# Fitting a helical minibinder to Vibrio YfiR

A binder that covers a mixed surface has to solve two chemical problems at once. It must shield nonpolar side chains from water, and it must offer new partners to the polar groups whose water it displaces. The site studied here, on a YfiR family protein from Vibrio, poses both: its helices display valines and tyrosines among charged residues, and the neighbouring loops present a phenylalanine, more charges and exposed backbone.

Target sequence, possibly one domain of the protein: MNFKIRLLCGLIASLCPFLAQANKFQPHEVVAVYIYQISNFVFWNEEPSKTHIYFCVQDDDKVKQTLAKVIEGKTIRDLALVLVNATDKQCDIVYYGKPLTSERVRSVGSYAVTISSQSHFLSDGGIIALQENEGRIKPLICSQNLVSERYTIGSSLLRLASVKEAALCLH

Starting design, a minibinder of 69 residues: EPLTPDELKAAGRAYVAEHYPGALPDFDRKKDAFVLLVEVAAGEVVAEEVEDYVEQFLIRFGLDPRRRQ

Folding the sequences together gives this model.
Amino acid sequence: MNFKIRLLCGLIASLCPFLAQANKFQPHEVVAVYIYQISNFVFWNEEPSKTHIYFCVQDDDKVKQTLAKVIEGKTIRDLALVLVNATDKQCDIVYYGKPLTSERVRSVGSYAVTISSQSHFLSDGGIIALQENEGRIKPLICSQNLVSERYTIGSSLLRLASVKEAALCLH
Amino acid sequence: EPLTPDELKAAGRAYVAEHYPGALPDFDRKKDAFVLLVEVAAGEVVAEEVEDYVEQFLIRFGLDPRRRQ
């Protein structure tokens, strides 16, 4: 290789370490941490008599295993955080790794905070979508889906996550 | 040698303050999430590794320095 080619390879090599570092955090790790952080902004109408926040993860073993590590030994407002392997009715916050019917999504959302990364989750009546765009994962909420009498979402999360354009809630 | 959670938080904050001061308020609000992400992704880290993890955290959480000008 001649001198000019060696210099060009050196410049390319200096850029390669940057690209190799672009994915230090896997999506399931970011999702699990988001589920935990979101729970800090969920307030239960019967919270004074509550002792636990029950987390459920359906159809995503990586998110489930990571979330269990994230919440281990933690409390939020003196509520013990527990991941349970249970049906939707026993969950306070549930993450779905696979598509559900809109009927089930809306029904569960009446008593639990439903979370998913699925592209149509909000249009199906999901409460919080964790949408990936250009390497960012961010929570999105459509306010028309917040119909529960069991919980409220804190205003700081609503301000950050509320979808401004209603058409995005139909996808 | 490996950083404790408090040392990691402080080192991450110092890096943001020096290189991305406009992101510092957002980092301060989210620094517990940063520590949790590092713990689940890598377990223990040393001081030399903190820079790379902070940069990825800023990207993943939408605090990308290029978009905060």

All structures and outcomes described here come from computation, and none has been measured.

The starting design meets the target mainly through its second and third helices. In helix 2, binder Leu37 lies against target Phe25, Glu29, Val30 and Val33. In helix 3, binder Arg60 reaches the target's loops, and binder Phe61 rests on target Val30 and Tyr34. Each mutant is made from the running best and compared with it, and every substitution is in the binder.

## Around target Phe25

Lys30Ala + Ala41Ser + Asp52Glu is expected to enhance affinity. Binder Ala41 simply packs against target Phe25. Serine keeps that contact and adds hydrogen bonds to target Glu29 and the backbone of target Lys24. Binder position 52 lies against target Lys24 with either acid, and position 30 has no steady contact before or after. Elsewhere, binder Arg60 and Leu63 gain packing on target Pro27 and Ala161 respectively, and the backbone of binder Phe61 bonds to target Ser162. The small hydroxyl is a plausible source of the gain, though its share cannot be separated. All three substitutions are carried forward in the new running best.

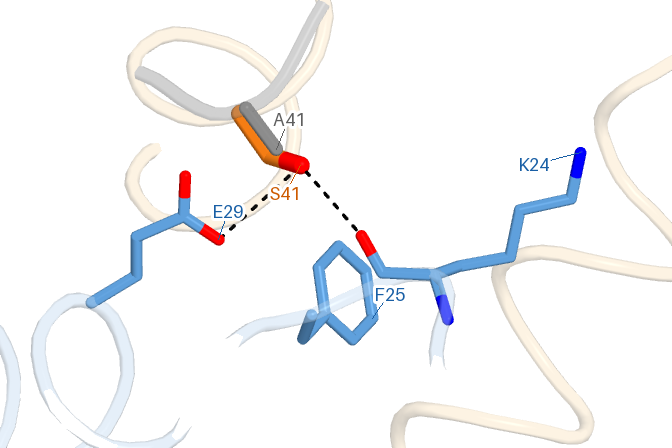
Ala41Ser beside target Lys24, Phe25 and Glu29, with the old side chain in gray, the new one in orange and target residues in blue. Only one of the repeated predictions is pictured each time, with dashes for its possible hydrogen bonds; the text counts only contacts that most of the models share.

Leu37Ser + Ser41Asn + Gln56Glu brings a large predicted loss, and the mutant cannot be placed reliably on the target. Serine offers little of the nonpolar surface that binder Leu37 spreads over target Phe25, Val30 and Val33, which may matter most. However, the other substitutions also alter residues that touch target Phe25.

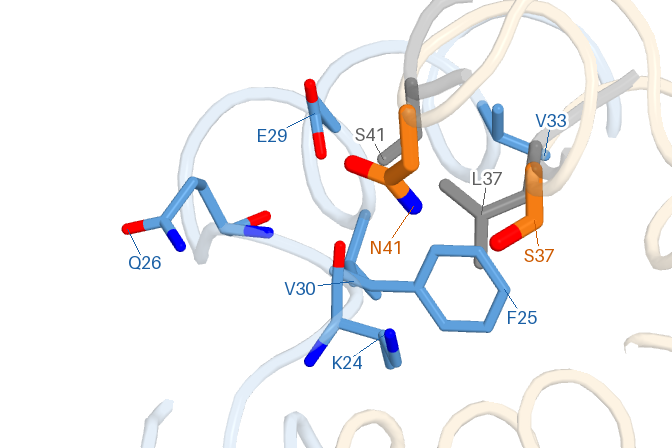
Ser41Asn and Leu37Ser laid onto the earlier design's pose, near target Lys24, Phe25, Glu29, Val30 and Val33.

Val38Phe scores far below the running best. Binder Val38 packs on target Phe25, whereas the larger ring only grazes it. Binder Arg60 also loses its packing on that phenylalanine, and the bond from binder Phe61 to target Ser162 disappears. The position probably suits a compact side chain better than a second aromatic ring.

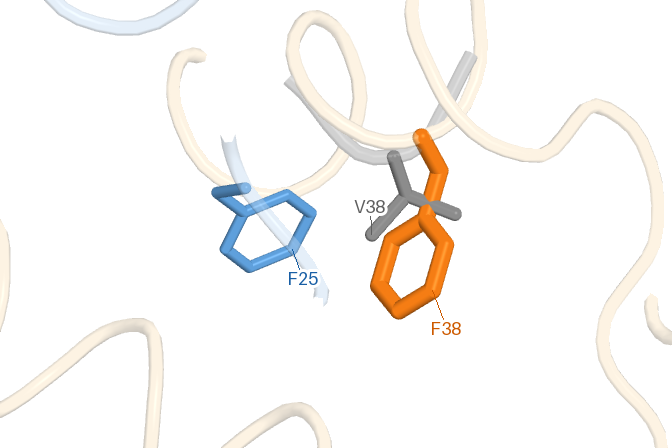
Val38Phe next to target Phe25.

## The target's helical face and the rim near Ala161

Asp6Glu + Leu36Ala + Arg67Glu leaves predicted affinity about unchanged, and the running best stays. Binder position 6 makes no steady contact in either form. Ala36 gives up the leucine's packing on target Tyr36 and only brushes target Val33 and Val70. Glu67 forms a salt bridge with target Arg136, where the binder's arginine made a backbone hydrogen bond. Binder Arg29 gains a backbone bond to target Gln37, while binder Ser41 loses its hydrogen bonds. Gains and losses may cancel, or these contacts may each count for little.

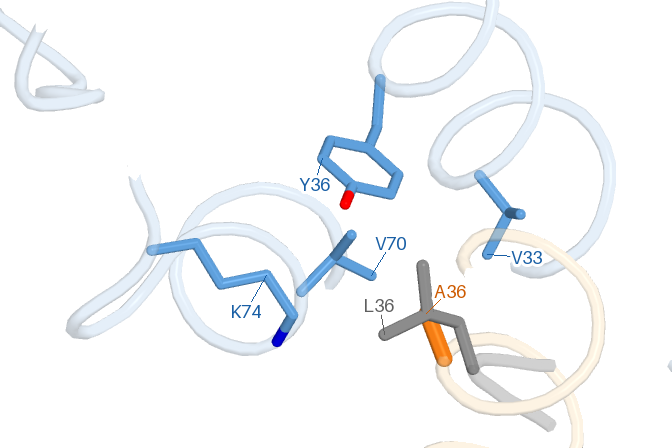
Leu36Ala among target Val33, Tyr36, Val70 and Lys74.

With Asp26Asn, the modelled interaction gets weaker. The aspartate, on binder helix 2, packs against target Ala161, but the similarly sized amide finds no steady partner. Binder Leu63 also leaves target Ala161, and binder Phe61 loses its bond to target Ser162. The negative charge may help to organize this rim, although the contacts do not show how.

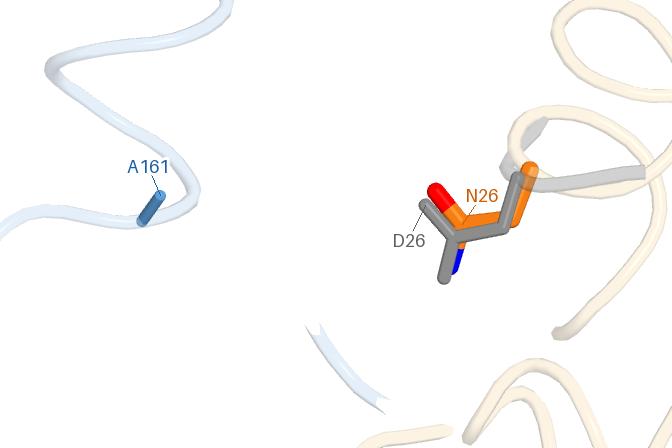
Asp26Asn near target Ala161.

## Helix 3 and the target's loops

Gln56Leu is expected to be a much weaker binder. The glutamine lies along target Lys24 and Phe25, while leucine retains only Phe25 and the binder shifts on the target. Binder Glu52 loses target Lys24, and binder Arg60 loses target Pro27. Despite the aromatic neighbour, this stretch of loop seems to suit an unbranched side chain with a neutral, polar tip.

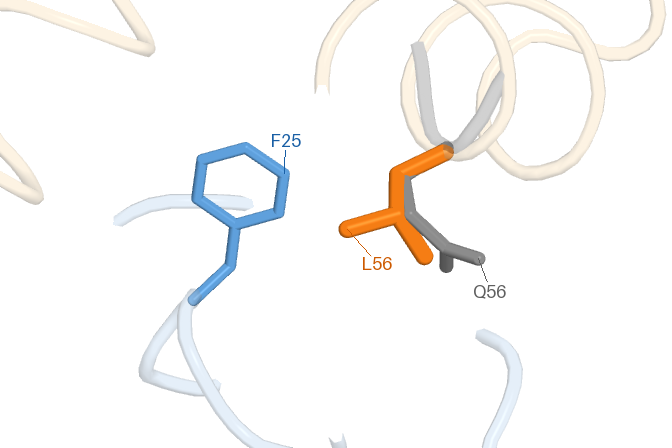
Gln56Leu beside target Phe25, with the old binder laid onto the new pose.

Arg60Tyr is expected to reduce affinity sharply. The binder's arginine packs against target Asn23, Phe25, Pro27 and Val30, donates hydrogen bonds to the backbone of target Phe25 and Gly135, and forms a salt bridge with target Glu132. Tyrosine packs on target Phe25, Val30 and Ile137 and preserves a backbone-to-backbone bond with Ile137, but the side-chain hydrogen bonds and salt bridge are gone. The likely lesson is that nonpolar contact cannot replace a guanidinium group that links separate loops.

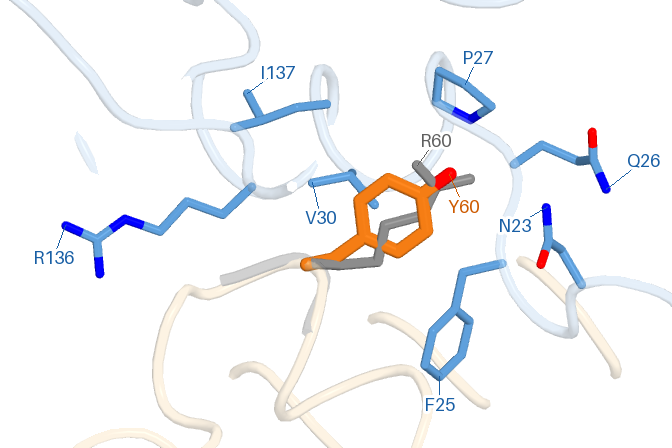
Arg60Tyr amid target Asn23, Phe25, Pro27, Val30, Arg136 and Ile137.

For Arg29Met + Leu36Ala + Phe61Asn, the predicted loss is large. Met29 lacks the binder arginine's hydrogen bond to the backbone of target Arg159, and Ala36 packs on target Val33 in place of Tyr36. Asn61 hydrogen-bonds to target Tyr34 but no longer covers target Val30. Binder Arg60 loses Val30 too, along with its salt bridge. Since Leu36Ala also appears in the earlier neutral mutant, suspicion falls more on the other two substitutions.

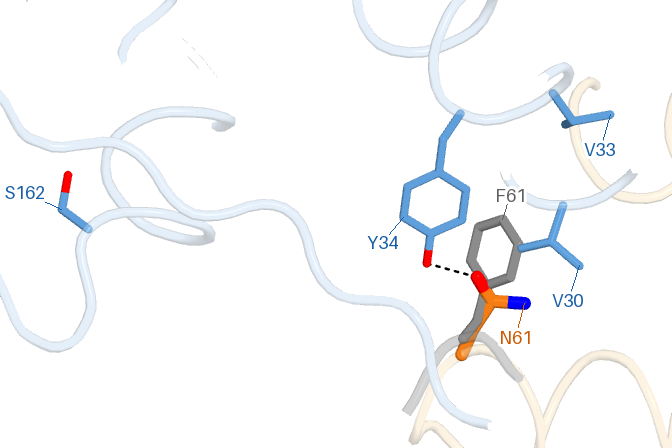
Phe61Asn facing target Val30, Val33, Tyr34 and Ser162.

The modelled interaction becomes much weaker with Glu52Leu + Ile59Leu + Phe61Val. Leu52 touches target Ala22 and Lys24 but has no charge to complement the lysine. Binder position 59 remains only loosely in touch with target Gly135 and Arg136. Val61 keeps target Tyr34 and loses Val30, and binder Arg60 loses packing on target Phe25 and Pro27. A nonpolar residue at position 61 may also need the reach of phenylalanine, though this mutant does not isolate the effect.

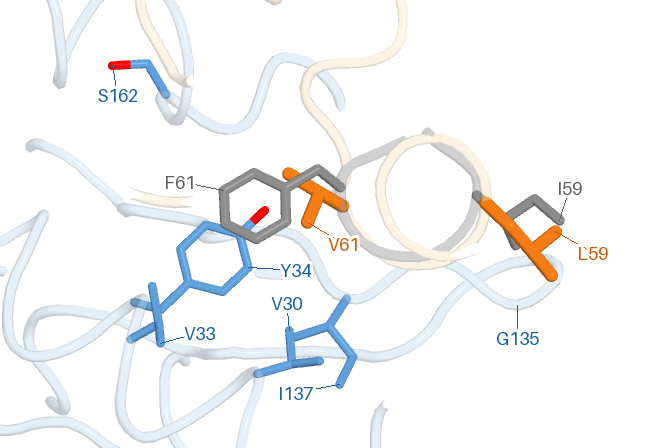
Phe61Val and Ile59Leu near target Val30, Tyr34, Gly135, Ile137 and Ser162.

## The loop after helix 3 and the flanks of the site

Gly62Tyr falls far below the running best in score, with no trustworthy bound arrangement. Binder Gly62 has only marginal contact with target Arg136, so lost packing is an unlikely explanation. Glycine just after a helix often adopts backbone angles that other residues find costly. Tyrosine may disturb such a turn or simply lack room.

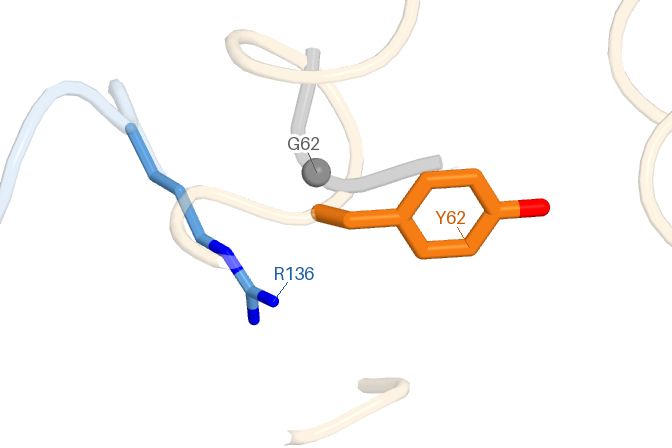
Gly62Tyr laid onto the earlier design's pose, beside target Arg136.

Val40Tyr produces a large predicted loss. Like the valine, the tyrosine packs on target Glu29 and Thr66, and it adds contact with target Lys69 and a hydrogen bond to Thr66. Across the interface, however, binder Phe61 loses its bond to target Ser162 and binder Leu63 leaves target Ala161. The bulky ring may unsettle the overall fit, since its local contacts alone do not explain the result.

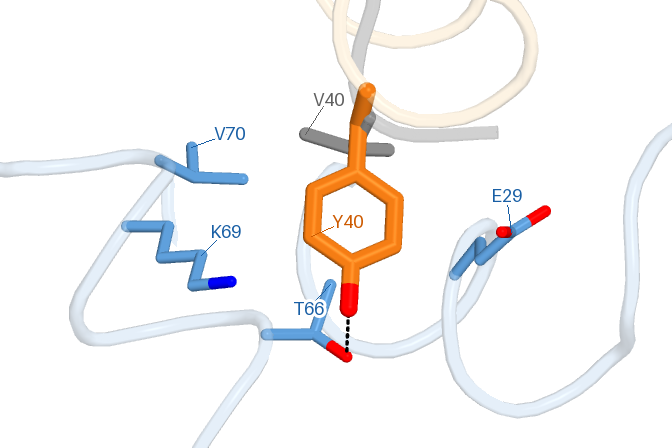
Val40Tyr against target Glu29, Thr66, Lys69 and Val70.

Leu63Phe is expected to reduce affinity. The leucine, in the binder's loop, packs on target Ala161, while phenylalanine makes no lasting contact. Hydrogen bonds from binder Ser41 to target Lys24 and from binder Phe61 to target Ser162 also vanish. A rigid ring apparently fits this rim less well than a branched aliphatic chain.

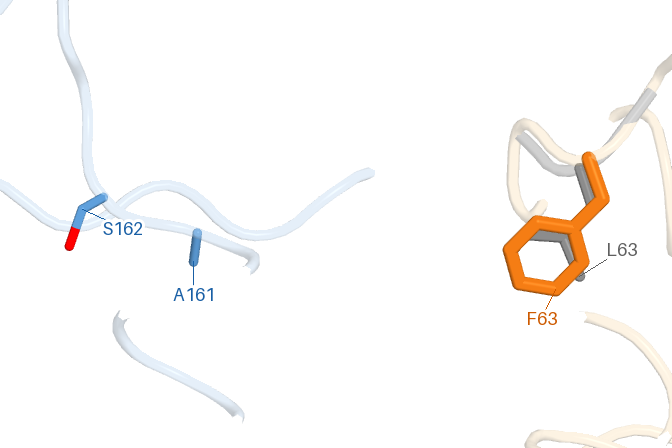
Leu63Phe near target Ala161 and Ser162.

## Across both contact helices

Leu36Val + Val40Thr + Phe61His is expected to bind far more weakly, and its position on the target is uncertain. The mutant shortens the side chain facing target Tyr36 and adds polarity opposite target Thr66 and Val30. Valine and threonine are also relatively poor helix formers. Any of these effects could contribute.

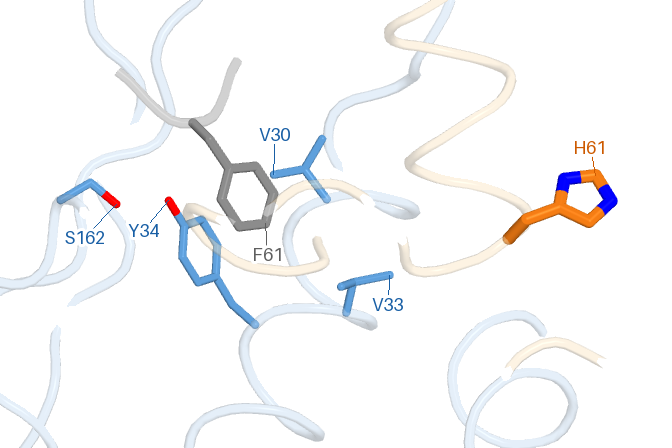
Phe61His laid onto the earlier design's pose, by target Val30, Val33, Tyr34 and Ser162.

Val38Tyr + Tyr53Lys + Gly62Gln scores far below the running best and yields no dependable complex. Lysine replaces a binder ring that packs on target Lys24 and Phe25, putting a positive charge where the target already has one. The other substitutions add bulk at binder positions 38 and 62, where larger residues on their own already give predicted losses.

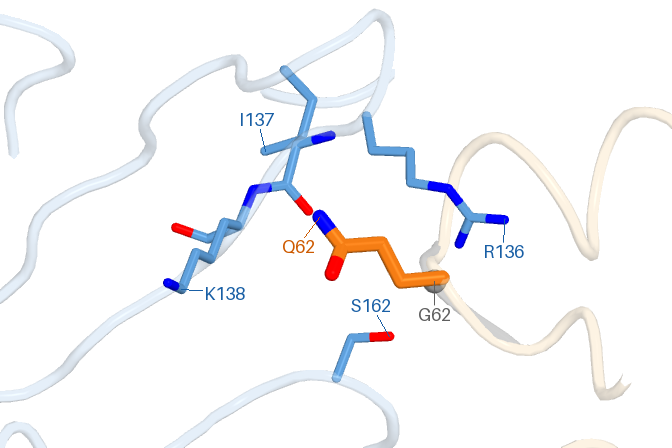
Gly62Gln near target Arg136, Ile137, Lys138 and Ser162.

Tyr53Trp + Phe61Tyr + Arg68Trp makes the modelled interaction much weaker. Trp53 keeps target Lys24 and Phe25, and Trp68 loses the binder arginine's faint contact with target Arg136. Tyr61 retains target Tyr34 but not Val30. The binder shifts, and its Ser41, Arg60 and Leu63 all lose contacts. Enlarged rings may be hard to accommodate here, though no single one can be blamed.

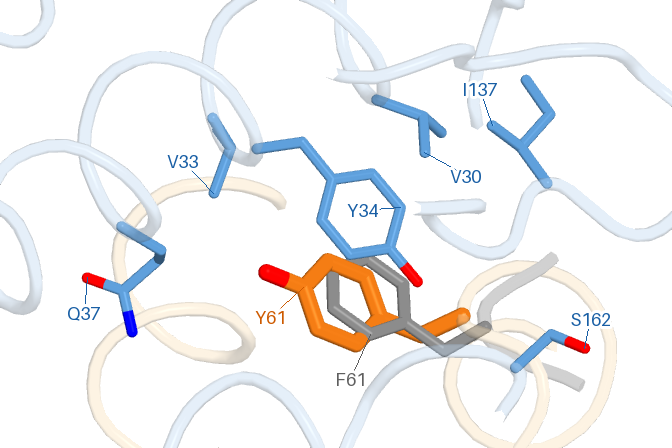
Phe61Tyr among target Val30, Val33, Tyr34, Gln37, Ile137 and Ser162.

## The helix 2–3 linker and the pocket by target Gly135

Val46Thr gives a predicted gain. Neither residue has steady contact with the target from this loop, and the backbone bond from binder Phe61 to target Ser162 is actually lost, which suggests that the bond is dispensable. The contacts do not account for the gain, though a hydroxyl may suit the binder's own loop better than a methyl group. The substitution is carried forward in the new running best.

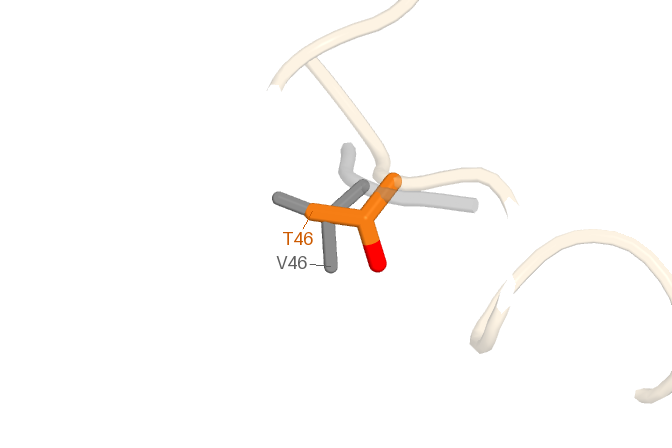
Val46Thr, with no target residue close enough to be drawn.

Ser41Asn + Arg60Tyr + Arg67Lys is expected to reduce affinity greatly. Asn41 still hydrogen-bonds to target Glu29, but not to the backbone of target Lys24. Lys67 loses the binder arginine's light contact with target Glu134 and Arg136. Tyr60 packs on target Phe25, Val30 and Arg136 with none of the original polar bonds. Given its earlier result alone, Arg60Tyr could be enough to explain the loss.

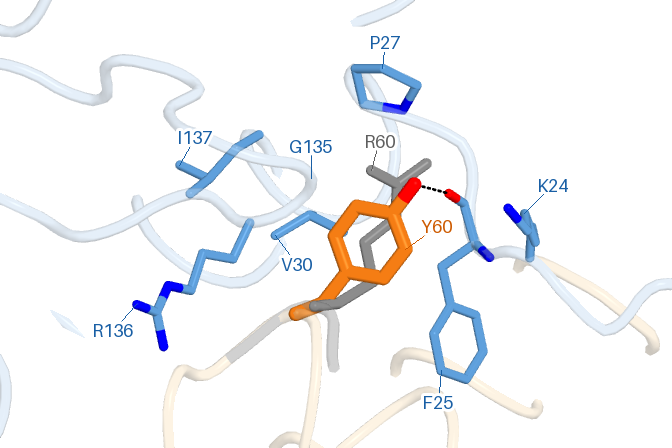
Arg60Tyr near target Phe25, Pro27, Val30, Gly135, Arg136 and Ile137.

Arg60His scores below the running best. Histidine packs on target Phe25 and Val30 and hydrogen-bonds to target Asn23, but it lacks the salt bridge to target Glu132 and the bonds to the target's backbone. Binder Ser41 loses its hydrogen bonds as well. The smaller, polar ring may be easier to accommodate than tyrosine, yet neither reproduces arginine's reach and charge.

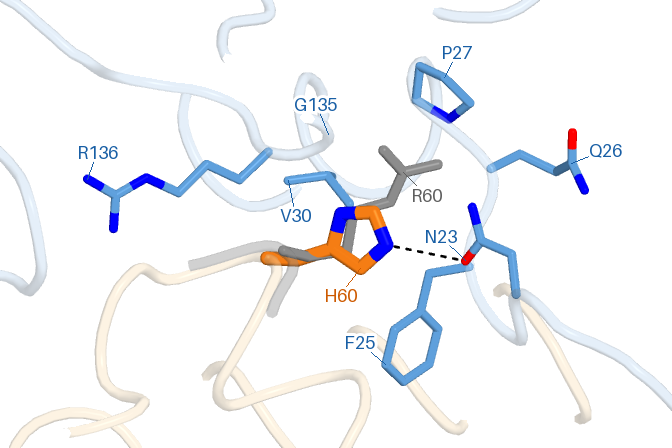
Arg60His among target Asn23, Phe25, Pro27, Val30, Gly135 and Arg136.

## The assembled interface

The best design overall carries Lys30Ala + Ala41Ser + Val46Thr + Asp52Glu. It is expected to be a much stronger binder than the starting design, and its interface is predicted with confidence. In this model, binder Glu52 forms a salt bridge with target Lys24, and binder Gln56 hydrogen-bonds to target Asn23.

Its sequence: EPLTPDELKAAGRAYVAEHYPGALPDFDRAKDAFVLLVEVSAGEVTAEEVEEYVEQFLIRFGLDPRRRQ

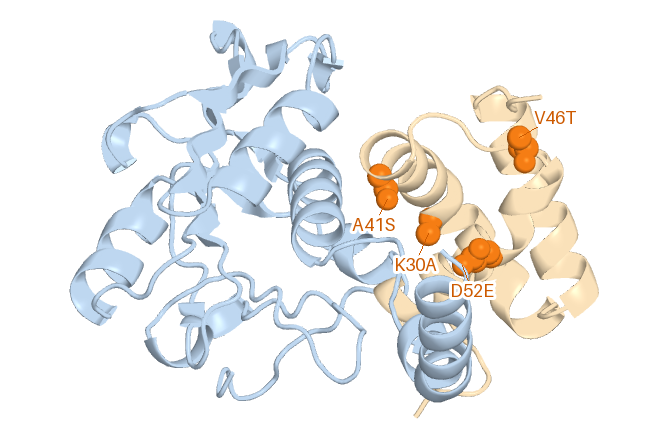
The whole complex, with the target in pale blue, the binder in pale orange and side chains that differ from the start as orange spheres.

The predictions favor a snug nonpolar core over target Phe25, Val30, Val33 and Tyr34. It is built from binder Leu37, a compact Val38, Tyr53 and Phe61, with a small Val40 alongside. The evidence for positions 37, 53 and 61 comes only from combined substitutions.

Around that core, they favor polar side chains matched to the target's loops. The clearest case is binder Arg60, which joins target Glu132 to the backbone of target Phe25 and Gly135. A neutral amide suits binder position 56, while Ser41 and Glu52 are supported as part of a group. Binder Asp26 and Leu63 are preferred beside target Ala161, glycine at position 62, and threonine at position 46, away from the target.

The predictions argue against aromatic bulk at binder positions 38, 40, 62 and 63, leucine at 56, and a ring in place of Arg60. A new local contact appears to help only if the rest of the interface stays seated.